Student: Which surface of the target does this minibinder cover? The target is a type I restriction endonuclease from Bacillota, possibly just one domain.

Target sequence: MELQEKMYQLRERIKSLKDNIETEEATKQSFILPFFQVLGYDVFNPLEFVPEFTADVGIKKHEKVDYAILRDGQPIILIEAKSCNEKLEKHDSQLFRYFGTTKSRFAILTNGIEYKFYSDLDQPNVMDSKPFYILNME

Starting binder sequence: MKTLAEEAIEIFKEYGIDEEEAKEIVKKMEADEDNKFVLRLFVLFLKEEEGESSERFKEFFKRFVKKIMKQ

A model of the two together, with the target as the first chain:
Amino acid sequence: MELQEKMYQLRERIKSLKDNIETEEATKQSFILPFFQVLGYDVFNPLEFVPEFTADVGIKKHEKVDYAILRDGQPIILIEAKSCNEKLEKHDSQLFRYFGTTKSRFAILTNGIEYKFYSDLDQPNVMDSKPFYILNME
Amino acid sequence: MKTLAEEAIEIFKEYGIDEEEAKEIVKKMEADEDNKFVLRLFVLFLKEEEGESSERFKEFFKRFVKKIMKQ
């Protein structure tokens, strides 16, 4: 399947480049945005894939999630990104707060290598306390 | 090359779901981008390494499909 081959090529790119990338912005550009492109999202369309997303309600000043994927103007997936050199432990609290202020059904915490996928299957509009899947791209 | 739907149906059949039921599940999942997102993850990553995360994903997927088919 074309999707699986594109994902394999991205995995090879990650293995090749990870030791040369030190910043969150480089991680976003080189690893994270390409992941969503492979999944079929137009990451450069600000009506579909919104950088520095601020939810409409209850947001404290200067708090944003790194990206949101929108459908018909509504967020469906919230994405928080870290540098590929950071571990993801204890980084889900901001995402948990933002999730509760939107109608989004999914949240993703990632450093471009590891992806933690969350939903609200236990209680609508409340991010589940544990990810339903943890993916390693290496 | 197989489509996402075709690949998903094959995986469902490997898990003992009959072809007609698999087609209904896939049709319902592809009708909504939220559900289609989960279907993409399922097709791409379900057969990867065995482990706690893979088992949790399988349990999540069963619950997710059951909820969608009840709507």

Tutor: The binder's third and fourth helices cover a hydrophobic patch, largely on strands, that includes target Phe106, Phe117, Phe132 and Tyr133. Target Arg11, Arg71 and Arg105 add charged contacts. Every structure and verdict on binding here comes from computation, with no experiment behind it. Each step is compared with the reference, the best design so far, initially the starting binder.

Student: What happens with p.Leu41Trp + p.Phe45Tyr?

Tutor: Predicted affinity falls sharply. In the reference, binder Leu41 meets target Phe117 and Phe132, and binder Phe45 meets target Met7, Tyr133 and Leu135. Larger side chains may crowd this patch, but the variant cannot be placed reliably, so its contacts are unknown.

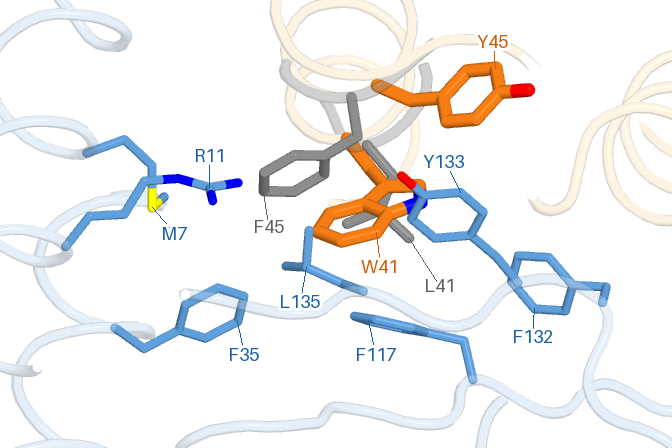
The p.Leu41Trp + p.Phe45Tyr replacements, with old side chains gray, new ones orange and target residues, including Met7, Phe117 and Phe132, blue. Dashes in these pictures mark polar contacts in a single prediction; only those that persist from model to model count as bonds in the text.

Student: And p.Arg40Ser + p.Phe60Leu?

Tutor: This is predicted to weaken binding greatly. Serine loses binder Arg40's hydrogen bonds to target Tyr41 and the Leu39 backbone, probably for lack of reach. Leucine keeps binder Phe60's contacts with target Leu121 and Phe132 but misses Ser119. Either loss could matter.

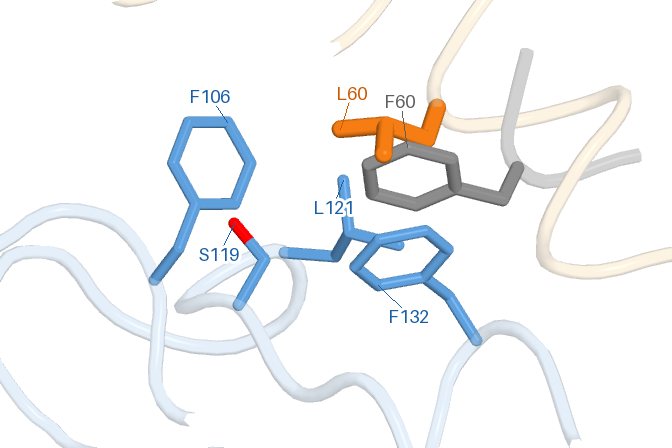
The p.Phe60Leu replacement beside target Ser119, Leu121 and Phe132.

Student: How does p.Glu33Arg + p.Glu48Ala fare?

Tutor: Predicted binding is reduced. Binder Glu33 and Glu48 give up their salt bridges to target Arg71 and Arg11, respectively. The new arginine pairs with the target's own Glu48, and binder Asp32 takes over target Arg71, apparently without making up the difference.

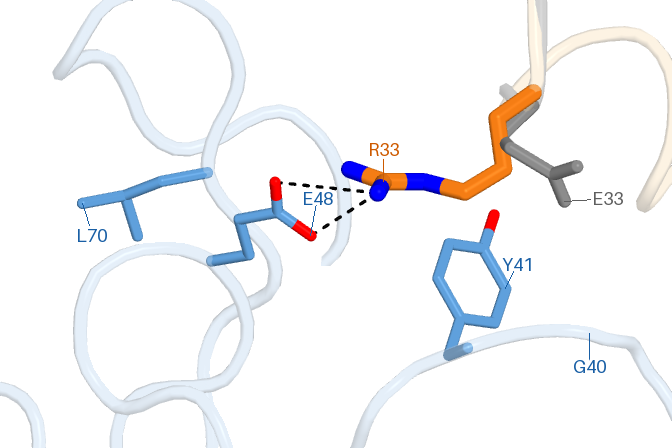
The p.Glu33Arg replacement near target Tyr41 and Glu48, with the old binder laid onto the new pose.

Student: What about p.Met1Trp + p.Phe60Met?

Tutor: The calculation disfavors it. Tryptophan touches target Met1 as well as Glu2, but methionine at binder position 60 misses target Ser119, as leucine does. Binder Arg63 also loses its salt bridge to target Asp122.

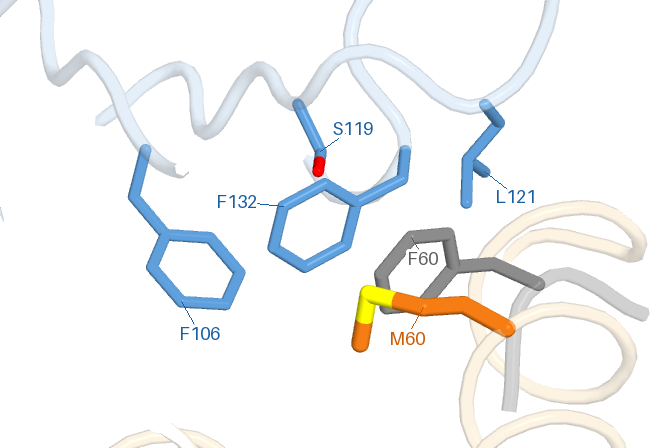
The p.Phe60Met replacement with target Ser119, Leu121 and Phe132.

Student: What does p.Glu48Arg + p.Phe60Lys do?

Tutor: It is predicted to destabilize the complex severely. The salt bridge to target Arg11 becomes an encounter between positive charges, while lysine loses target Ser119 and lies against hydrophobic Leu121 and Phe132. Repulsion and a poorly solvated charge are both plausible costs.

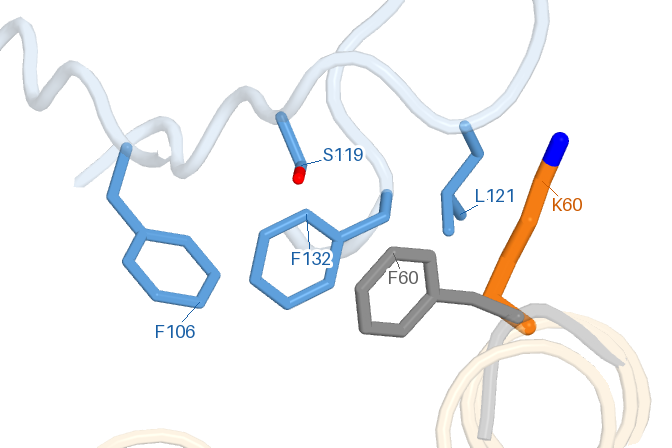
The p.Phe60Lys replacement near target Ser119, Leu121 and Phe132.

Student: And p.Glu33Ala + p.Arg56Leu?

Tutor: Predicted affinity falls. Alanine still touches target Arg71 but cannot pair with its charge, a role that passes to binder Asp32. Leucine removes a positive charge near target Lys130, which might help, yet it only grazes Phe132, against which the original arginine rests.

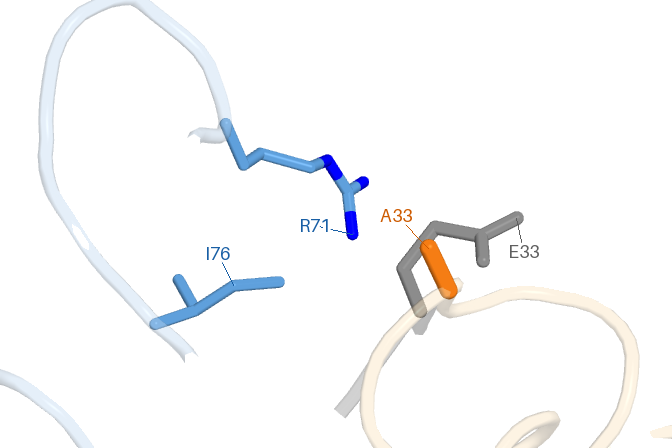
The p.Glu33Ala replacement beside target Arg71 and Ile76.

Student: What comes of p.Leu4Val + p.Phe45Leu?

Tutor: Predicted binding is greatly reduced. Binder position 4 hardly reaches the target either way. Leucine at 45 retains target Tyr133 and Leu135 but loses Met7, and binder Arg40 loses its hydrogen bond to target Tyr41. The missing ring may contribute, though this step doesn't isolate it.

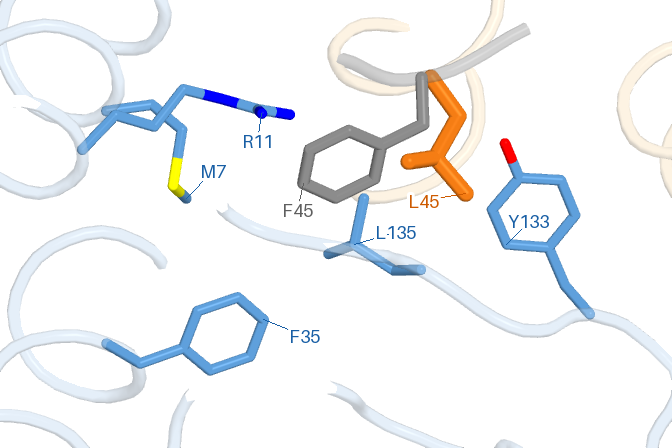
The p.Phe45Leu replacement with target Met7, Tyr133 and Leu135.

Student: How about p.Asp34Tyr + p.Phe57Trp?

Tutor: That pair is strongly disfavored by the calculation. Tyrosine keeps the aspartate's neighbors, target Ile76, Arg105 and Phe106, but loses the salt bridge to Arg105. Tryptophan preserves the contacts with target Phe132 and Tyr133, including the backbone hydrogen bond to Phe132. Such similar contacts don't explain so large a drop.

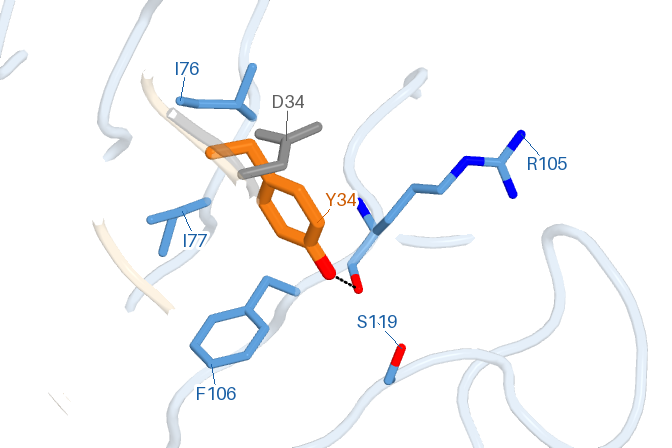
The p.Asp34Tyr replacement near target Ile76, Arg105 and Phe106.

Student: And p.Glu33Gly + p.Glu48Trp?

Tutor: It is predicted to weaken binding. Tryptophan spreads across target Met7, Tyr8, Arg11, Leu135 and Met137 and hydrogen-bonds to the Asn136 backbone. However, both glutamates' salt bridges disappear, glycine makes no lasting contact, and the binder shifts. Touching more residues at one spot need not improve the whole interface.

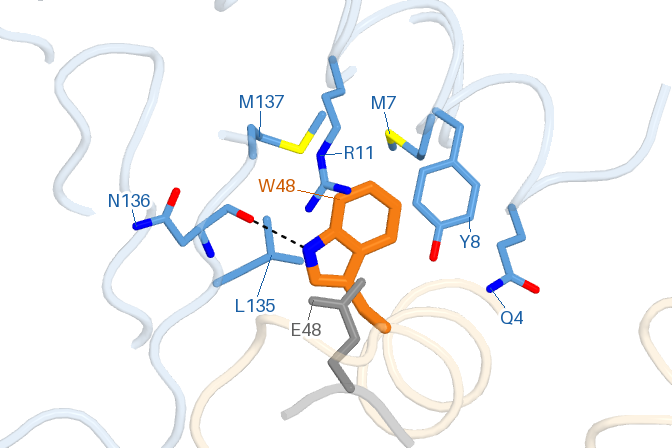
The p.Glu48Trp replacement among target Met7, Tyr8, Arg11 and Met137.

Student: What happens with p.Phe45Met + p.Phe57Ala?

Tutor: Predicted affinity drops. Methionine keeps target Tyr133 but loses Met7 and Leu135. Alanine retains the backbone hydrogen bond with target Phe132, which needs no side chain, but no longer nestles against that residue. Removing both rings probably leaves the patch less well covered.

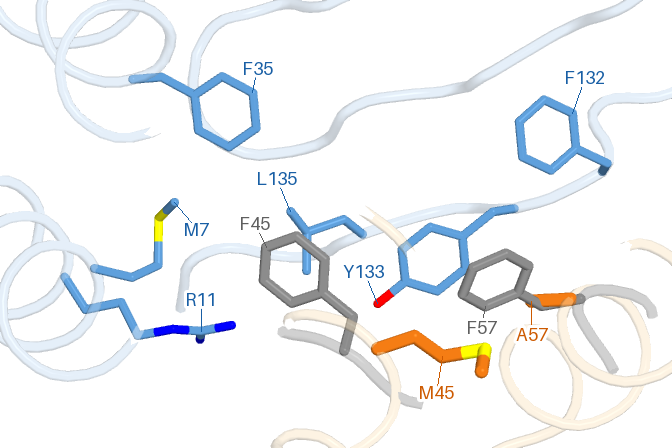
The p.Phe45Met + p.Phe57Ala replacements with target Met7, Phe132, Tyr133 and Leu135.

Student: And p.Phe45His + p.Phe64Tyr?

Tutor: Predicted binding is essentially unchanged, and the reference stays. Tyrosine keeps the contact with target Phe106. Histidine, like methionine, touches only target Tyr133, so losing Met7 and Leu135 isn't always costly. A flat ring of modest size may suffice, or the tyrosine may compensate.

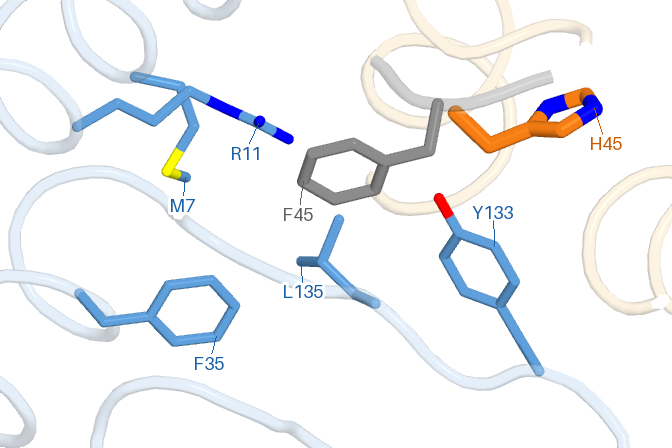
The p.Phe45His replacement beside target Met7, Tyr133 and Leu135.

Student: What does p.Asp34Glu + p.Glu48Lys do?

Tutor: Predicted affinity holds about level, so neither replacement is kept. Glutamate preserves the salt bridge to target Arg105. Lysine abandons the one to target Arg11 and merely brushes Gln4. That bridge therefore seems dispensable, which cautions against blaming earlier declines on its loss alone.

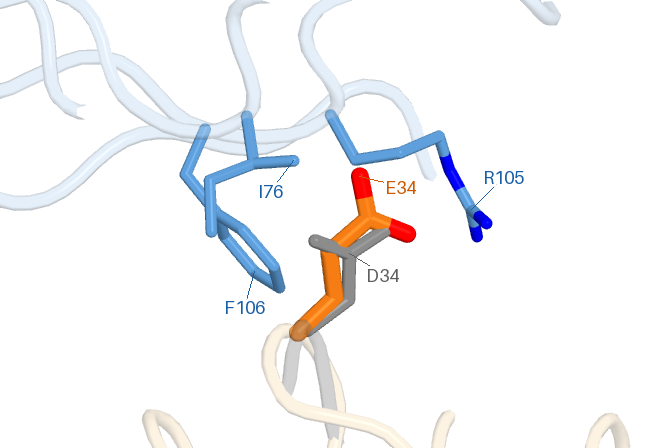
The p.Asp34Glu replacement with target Ile76, Arg105 and Phe106.

Student: How does p.Asp34Ala + p.Ser53Asn fare?

Tutor: It is predicted to strengthen binding and becomes the reference. Alanine stays against target Arg105 and Phe106, giving up Ile76 and the salt bridge. Asparagine keeps serine's hydrogen bond to the target Ile134 backbone and adds packing against Tyr133 and Ile134. Binder Glu33 also gains a hydrogen bond to target Tyr41. Either replacement could drive the gain.

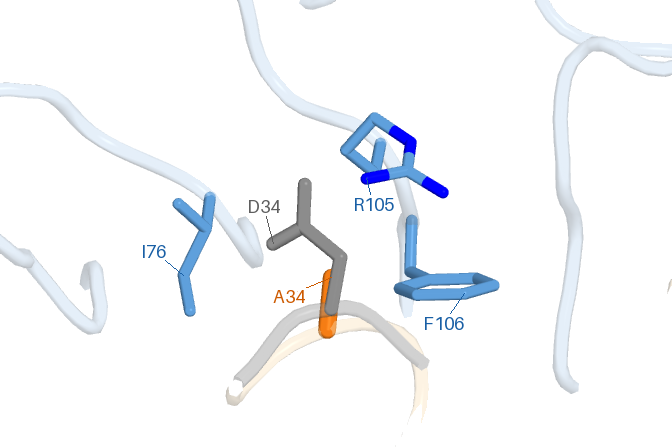
The p.Asp34Ala replacement near target Ile76, Arg105 and Phe106.

Student: From that reference, what about p.Glu7Thr + p.Ala34Tyr?

Tutor: Predicted binding is reduced. Threonine loses the glutamate's faint contacts with target Met1 and Gln4. Tyrosine adds target Ile76, but neighboring binder Glu33 no longer rests against target Tyr41, so the bulk may disturb the local fit.

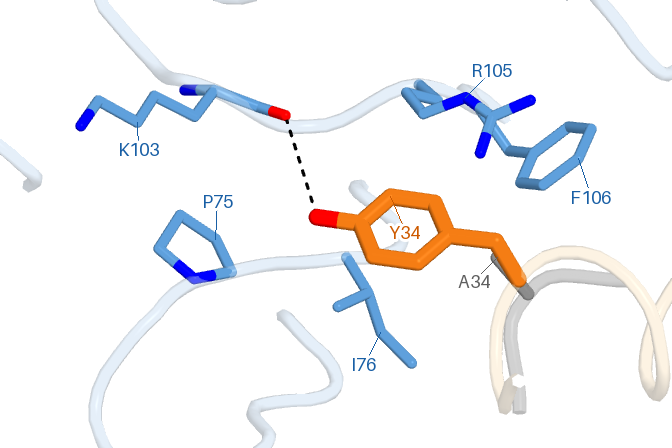
The p.Ala34Tyr replacement beside target Ile76, Arg105 and Phe106.

Student: And p.Ala34Met + p.Arg40Trp?

Tutor: This is predicted to destabilize the complex. Methionine also reaches target Ile76, and binder Glu33 again loses its packing with target Tyr41. Tryptophan lies against target Leu39 and Tyr41 without arginine's hydrogen bonds, suggesting that a hydrophobic surface is a poor substitute for them.

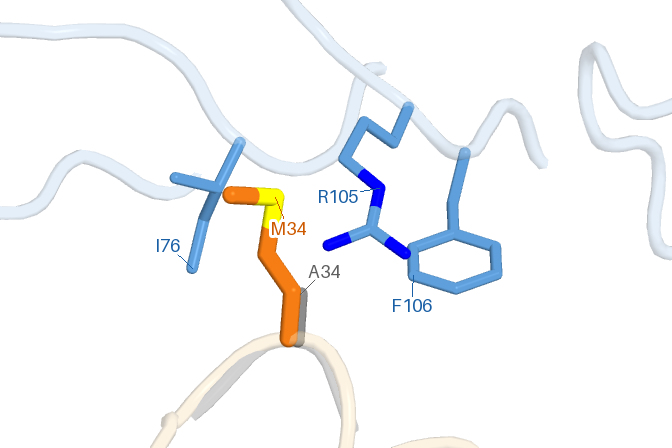
The p.Ala34Met replacement with target Ile76, Arg105 and Phe106.

Student: What comes of p.Phe60His + p.Phe64Met?

Tutor: Predicted affinity rises, making this the reference. Histidine keeps target Ser119, Leu121 and Phe132 as neighbors and adds a hydrogen bond to Ser119, so a polar ring may suit this partly polar site. Methionine retains target Phe106 but loses Leu121. Binder Arg56 gains a hydrogen bond to the target Pro131 backbone, although it and binder Leu41 lose contact with target Phe132. The two replacements' contributions cannot be separated.

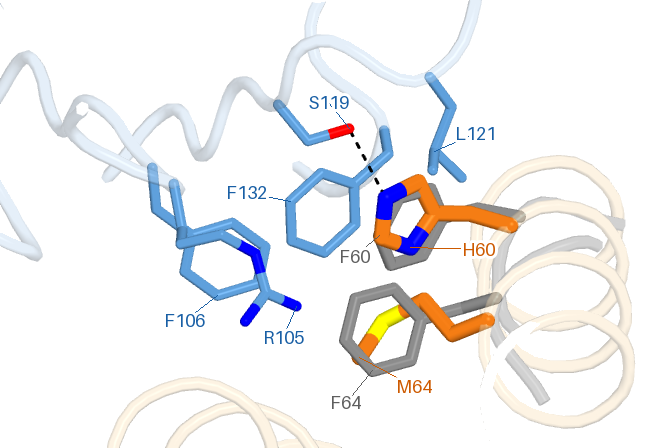
The p.Phe60His + p.Phe64Met replacements near target Phe106, Ser119, Leu121 and Phe132.

Student: Which design is best overall?

Tutor: The one carrying p.Asp34Ala + p.Ser53Asn + p.Phe60His + p.Phe64Met. Its predicted binding is greatly improved over the start, and its interface is modelled with confidence.

Final binder sequence: MKTLAEEAIEIFKEYGIDEEEAKEIVKKMEADEANKFVLRLFVLFLKEEEGENSERFKEHFKRMVKKIMKQ

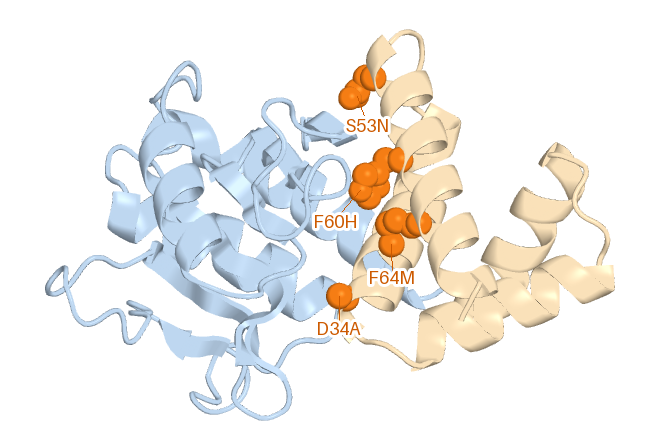
The whole final complex, with the target pale blue, the binder pale orange and side chains that differ from the start as orange spheres.

Student: So what does this target want from a binder?

Tutor: The predictions favor a hydrophobic center with well-placed polar contacts around it. Binder Phe37, Val38, Leu41, Leu44, Phe45 and Phe57 cover the center, with Phe57 also bonding backbone to backbone with target Phe132. Around them, the favored binder offers Glu33 to target Arg71, Arg40 to target Leu39 and Tyr41, Asn53 to target Ile134, and His60 to target Ser119. It has a small alanine at 34 and methionine at 64, both against target Phe106.

The calculations disfavor binders that lose Glu33 or Arg40, put tyrosine or methionine at 34, swap the rings at 45 or 60 for open chains, enlarge 41 and 45 together, or carry alanine or tryptophan at 57. The salt bridges from binder positions 34 and 48 appear optional. Because every step pairs two replacements, each preference for a single position remains an inference.